Client: My target is an ArnR1-like winged helix-turn-helix domain-containing protein from unclassified Euryarchaeota, or possibly one domain of it: MPPRFQSYRQWAEEVAPQLHAALSGEREISPQLPRTEAWLALCLFFGDSPLPLRDVIQMADGIEHAVPNPEEIAWGFLRLRTRGWLVEQEDRYGLTREGRRVIESVVGEGTVLDRMERLEVWTLAHPPPSDE

The starting nanobody is: QVQLQESGGGLVQAGGSLRLSCAASGNTLSIKAMGWYRQAPGKEREFVASINRYGFTFYADSVKGRFTISRDNAKNTVYLQMNSLKPEDTAVYYCAVGRGYGGSEAEYYDYWGQGTQVTVSS

How does it sit?

Consultant: Every structure and outcome here is computed, not measured. Numbering is sequential along each chain, with no antibody scheme.

The binder's CDR2 lays Tyr54 and Phe56 against target Phe46, and Phe58 against a neighboring helix, while its Arg53 forms a salt bridge with target Asp48. CDR3 follows the target's Asp48 to Pro52 loop and reaches Arg92. Framework residues Asp61 and Lys64 meet target Ser7 and Tyr8.

Client: What does the swap F58N do in the opening round?

Consultant: Predicted affinity falls sharply. In the parent, meaning the best design so far, Phe58 rests on target Asp55, Gln58 and Met59. With asparagine, no reliable binding pose emerges. A small polar amide probably cannot replace that nonpolar cover.

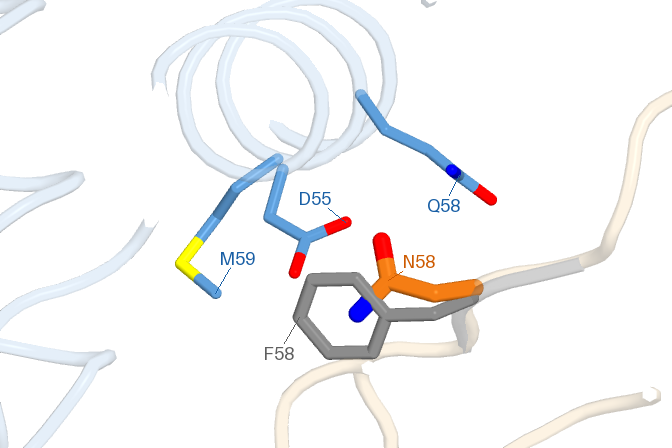
F58N beside target Asp55, Gln58 and Met59, with the old side chain gray, the new one orange and target residues blue. Each close-up shows one of several predicted models, with close polar atoms joined by dashes; the text counts only contacts that most of the models share.

Client: And Y101M/S104E?

Consultant: The pair ranks far worse. The parent's Tyr101 lies against target Gly47 and Asp48, and its Ser104 hydrogen-bonds to target Arg54 and Asp55. The variant has no dependable pose. Glutamate might repel Asp55, but the swaps cannot be judged separately.

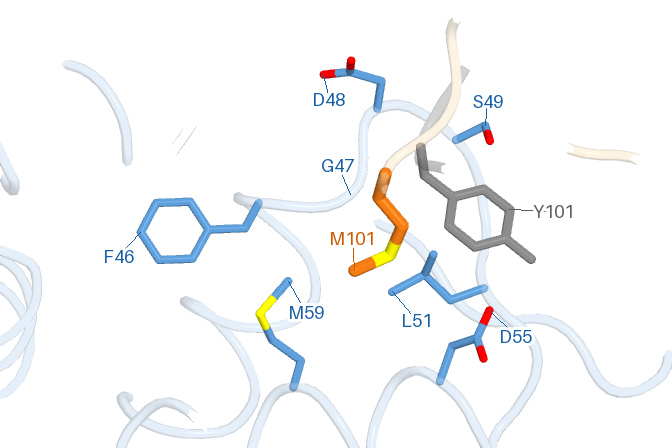
Y101M near target Gly47, Asp48 and Ser49.

Client: What about F56I/F58N?

Consultant: It is computed to be strongly unfavorable. Binder Phe56 normally fills a hydrophobic patch of target Phe46, Met59, Ile63 and Val112, and now the placement is uncertain. F58N does that alone, so we learn little about isoleucine.

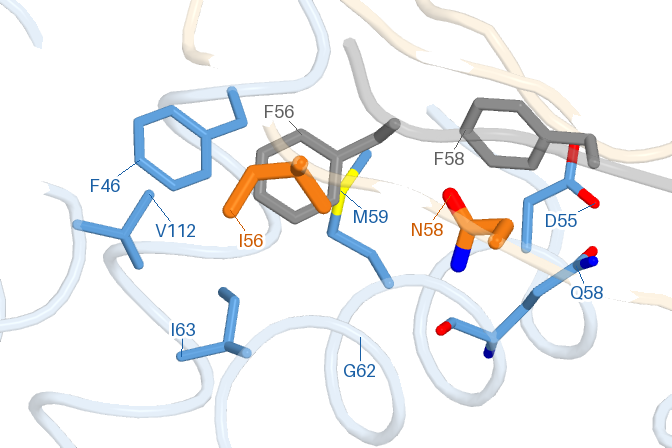
F56I/F58N with target Phe46, Gln58, Met59 and Ile63.

Client: How does Y54L fare?

Consultant: Much worse in the ranking. The parent's Tyr54 leans on target Phe46, whereas the leucine variant finds no convincing fit. That suggests this spot needs a broad ring, or perhaps the hydroxyl, beyond mere hydrophobicity.

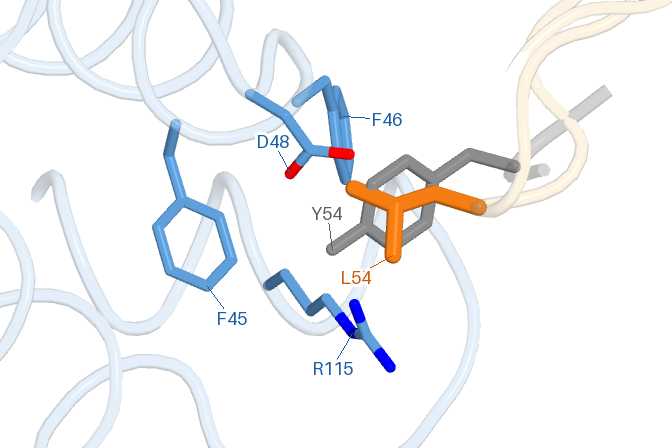
Y54L beside target Phe45, Phe46 and Asp48.

Client: And F56S/G100A?

Consultant: Predicted affinity drops steeply, with no trustworthy pose. Binder Gly100 only grazes target Ser49, so I suspect the loss of Phe56's ring from the hydrophobic patch, though alanine could contribute.

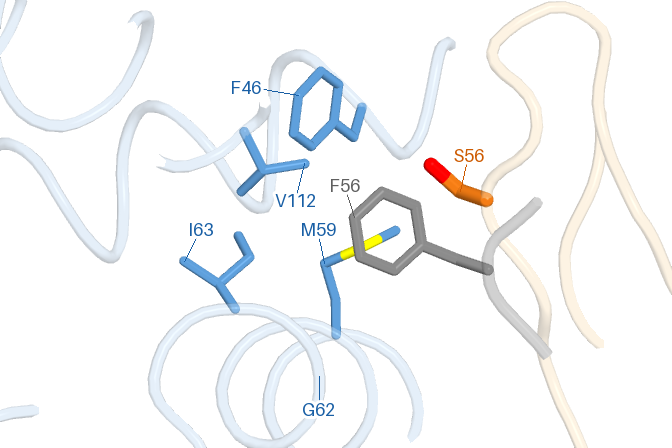
F56S facing target Phe46, Met59, Ile63 and Val112.

Client: What happens with L29S/F58L?

Consultant: This ranks better and becomes the parent. Leu58 keeps phenylalanine's contacts with target Asp55, Gln58 and Met59, so a nonpolar side chain seems sufficient. Binder position 29 has no lasting target contact either way.

Target Arg54 changes partners, leaving the binder's Ser104 and Glu105 for Asp61 and the Tyr59 backbone, while Asp61 loses its hydrogen bond to target Ser7. Neither swap can take sole credit.

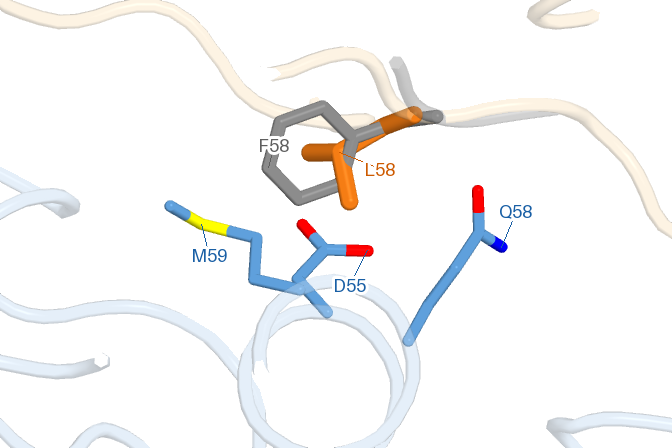
F58L against target Asp55, Gln58 and Met59.

Client: What about Y59T/G100F on that parent?

Consultant: Predicted affinity rises, and both swaps carry forward. Phe100 adds packing against target Asp48, where glycine had no stable contact. Thr59 keeps the backbone hydrogen bond to target Gln58, though the one to Arg54 drops out here.

Elsewhere, binder Tyr54 reaches target Arg115, Phe56 reaches Gly62, and Asp61 regains Ser7, while Tyr101 leaves Ser49. The added packing may help, but the swaps' shares are unresolved.

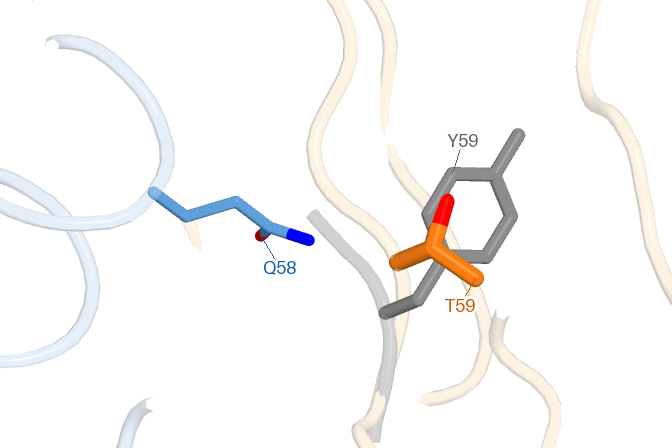
Y59T beside target Gln58.

Client: And Y101K?

Consultant: It ranks far better, giving a new parent. Tyr101 hydrogen-bonds through its backbone to target Asp48 and touches Met59; Lys101 instead lies against Ser49.

The binder's Lys32 now forms a salt bridge with Asp48, Tyr54 packs against that same residue, and the Gly102 backbone bonds to Ser49. The recent packing gains at Tyr54, Phe56 and Phe100 disappear. Lysine plausibly lets the loops resettle, and its charge may suit the acidic neighborhood, though it makes no salt bridge itself.

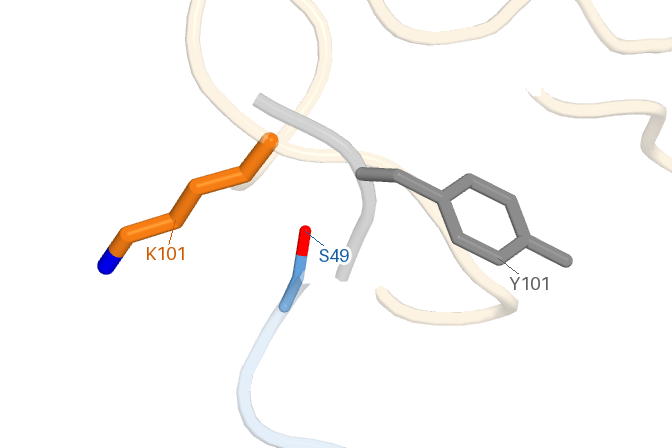
Y101K beside target Ser49.

Client: How about Y54V/T59E?

Consultant: That is computed to be highly unfavorable, with no clear pose. The parent's Tyr54 covers target Phe46 and Asp48, and its Thr59 backbone bonds to Arg54 and Gln58. Losing the ring would echo Y54L, though glutamate may also matter.

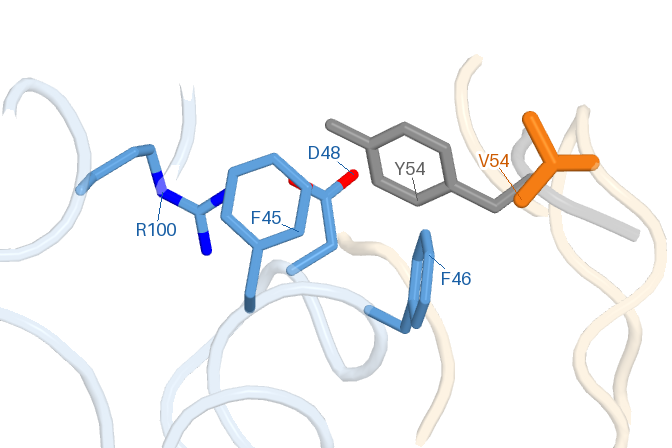
Y54V near target Phe45, Phe46 and Asp48.

Client: What does F56L do?

Consultant: Predicted affinity falls a long way. Phe56 spans target Phe46, Met59 and Ile63, but leucine reaches only Phe46, and binder Tyr54 slips off Asp48. The patch appears to need the larger ring.

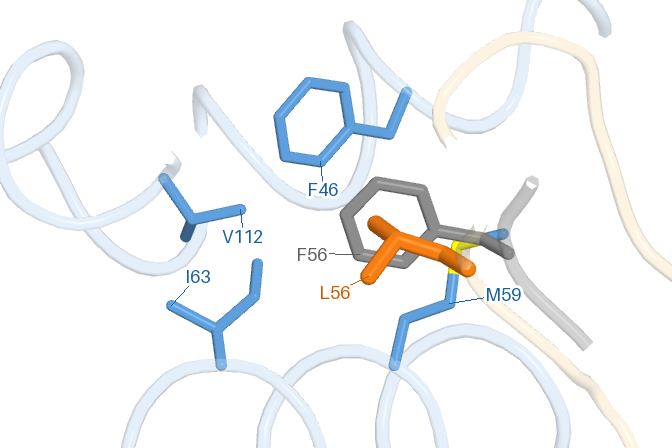
F56L with target Phe46, Met59, Ile63 and Val112.

Client: And R53H?

Consultant: It ranks worse. Arg53 forms a salt bridge with target Asp48, while the shorter, mostly neutral histidine only brushes it. The bridge seems worth having even though arginine sits near the like charge of target Arg100.

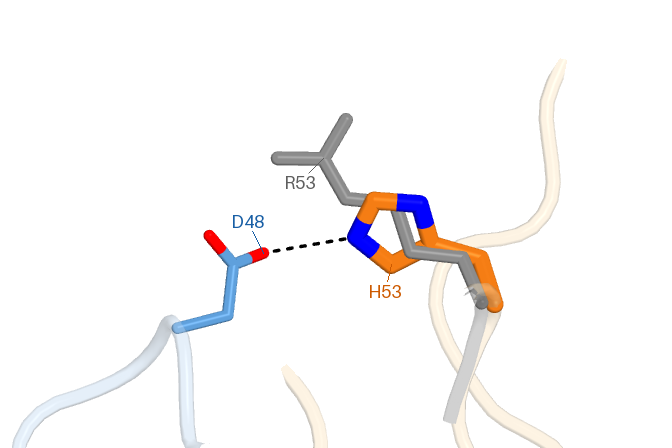
R53H beside target Asp48.

Client: What comes of E105Y?

Consultant: A large fall in predicted affinity. Tyrosine still lies against target Pro52 and Arg92, but glutamate's salt bridge to Arg92 is gone. Charge is probably what counts here.

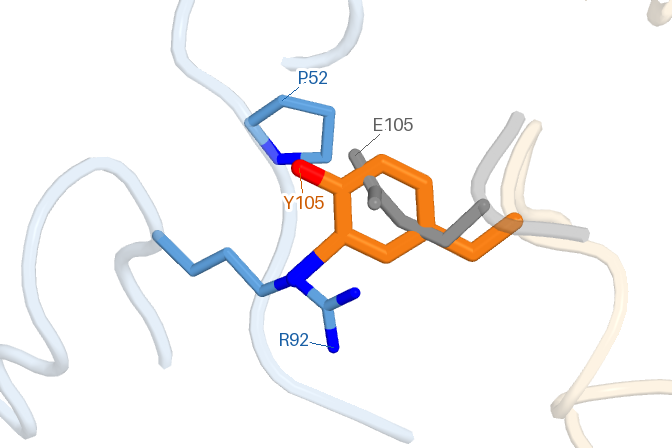
E105Y against target Pro52 and Arg92.

Client: And K101H/G102Q?

Consultant: The variant ranks much worse. His101 scarcely meets target Ser49, where lysine packs, and binder Glu105 loses Pro52. Gln102 keeps glycine's backbone bond to Ser49. CDR3 may fit less snugly, through either swap or both.

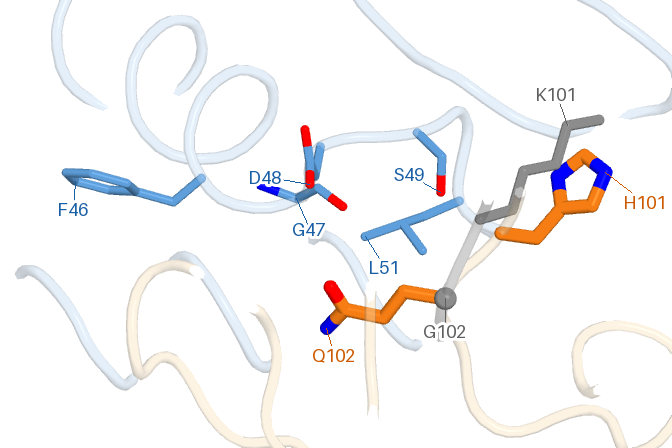
K101H/G102Q along target Gly47, Asp48, Ser49 and Leu51.

Client: What about G102S/G103K?

Consultant: It is computed to be very unfavorable, and the pose becomes unreliable. In the parent, Gly102 bonds to target Ser49, and Gly103 skims Leu51 and Asp55. Side chains might crowd this stretch or restrict backbone shapes that glycine allows.

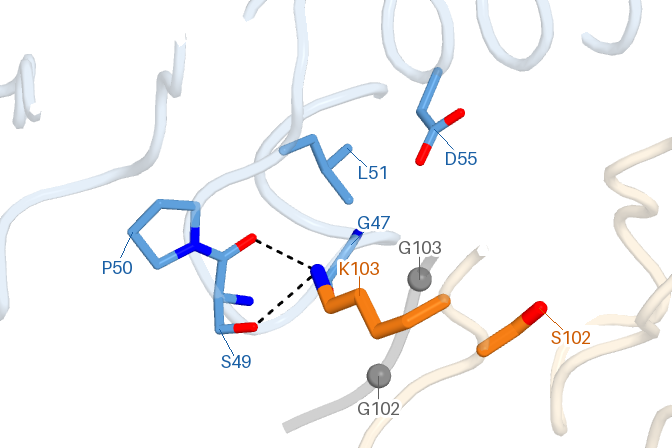
G102S/G103K near target Ser49, Pro50, Leu51 and Asp55.

Client: How does S104G/E107Y do?

Consultant: Predicted affinity plunges, and no credible pose remains. The swaps remove Ser104's hydroxyl, which bonds to target Asp55, and Glu107's charge, which pairs with target Arg92. Either loss could be responsible.

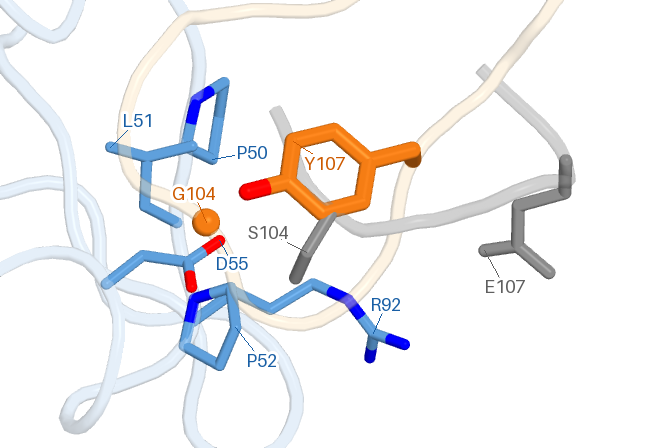
S104G/E107Y with target Pro52, Asp55 and Arg92.

Client: And R53K/L58R?

Consultant: It ranks far below the parent and has no well-defined pose. Lysine keeps Arg53's charge but may not reach target Asp48 as well. Arginine puts a charge where Leu58 packs against target Asp55, Gln58 and Met59. I suspect the latter, given F58N, but cannot separate them.

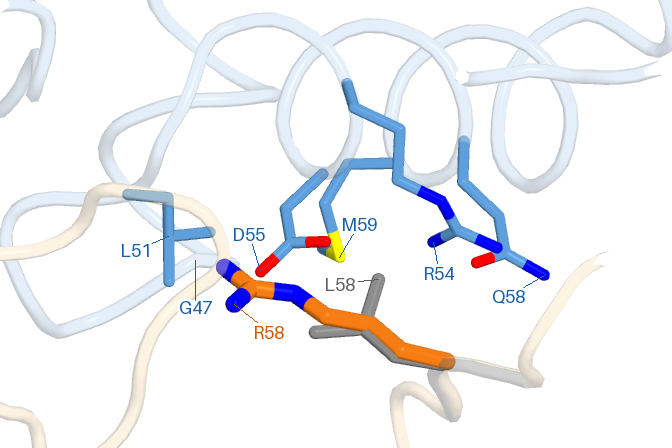
L58R near target Arg54, Asp55, Gln58 and Met59.

Client: What about T59Y/Y108F?

Consultant: Predicted affinity is essentially unchanged, so the parent stays. Tyr59 makes the same backbone bonds as threonine, to target Arg54 and Gln58. Phe108 lacks the hydroxyl that bonds to target Pro50's backbone, and packs against Arg92 instead. Both positions look tolerant, unless the effects cancel.

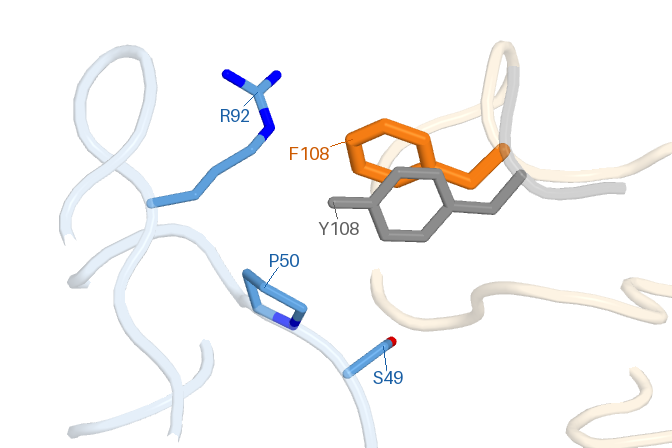
Y108F near target Ser49, Pro50 and Arg92.

Client: Which design is best overall?

Consultant: The one carrying L29S/F58L/Y59T/G100F/Y101K. It ranks far better than the start, with a confidently predicted interface: QVQLQESGGGLVQAGGSLRLSCAASGNTSSIKAMGWYRQAPGKEREFVASINRYGFTLTADSVKGRFTISRDNAKNTVYLQMNSLKPEDTAVYYCAVGRFKGGSEAEYYDYWGQGTQVTVSS

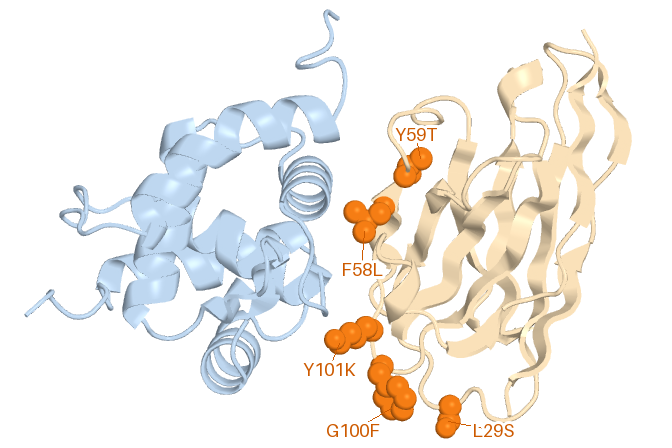
The final complex, with the target pale blue, the binder pale orange and side chains that differ from the start as orange spheres.

Client: So what does this target want from a binder?

Consultant: The predictions favor aromatic rings at binder positions 54 and 56, covering target Phe46, Met59 and Ile63, plus a nonpolar residue such as leucine at 58.

Around that core, they favor complementary charges: binder Arg53 and Lys32 for target Asp48, and Glu105 for target Arg92, probably helped by Glu107. Lysine at 101, against target Ser49, gives the clearest gain from a single swap. Keeping binder Gly102, Gly103 and Ser104 looks prudent, although that evidence comes from paired swaps. Position 59 binds through its backbone in the models and accepts threonine or tyrosine.

They disfavor smaller aliphatic residues at 54 or 56, a polar residue at 58, and removing the charge at 53 or 105.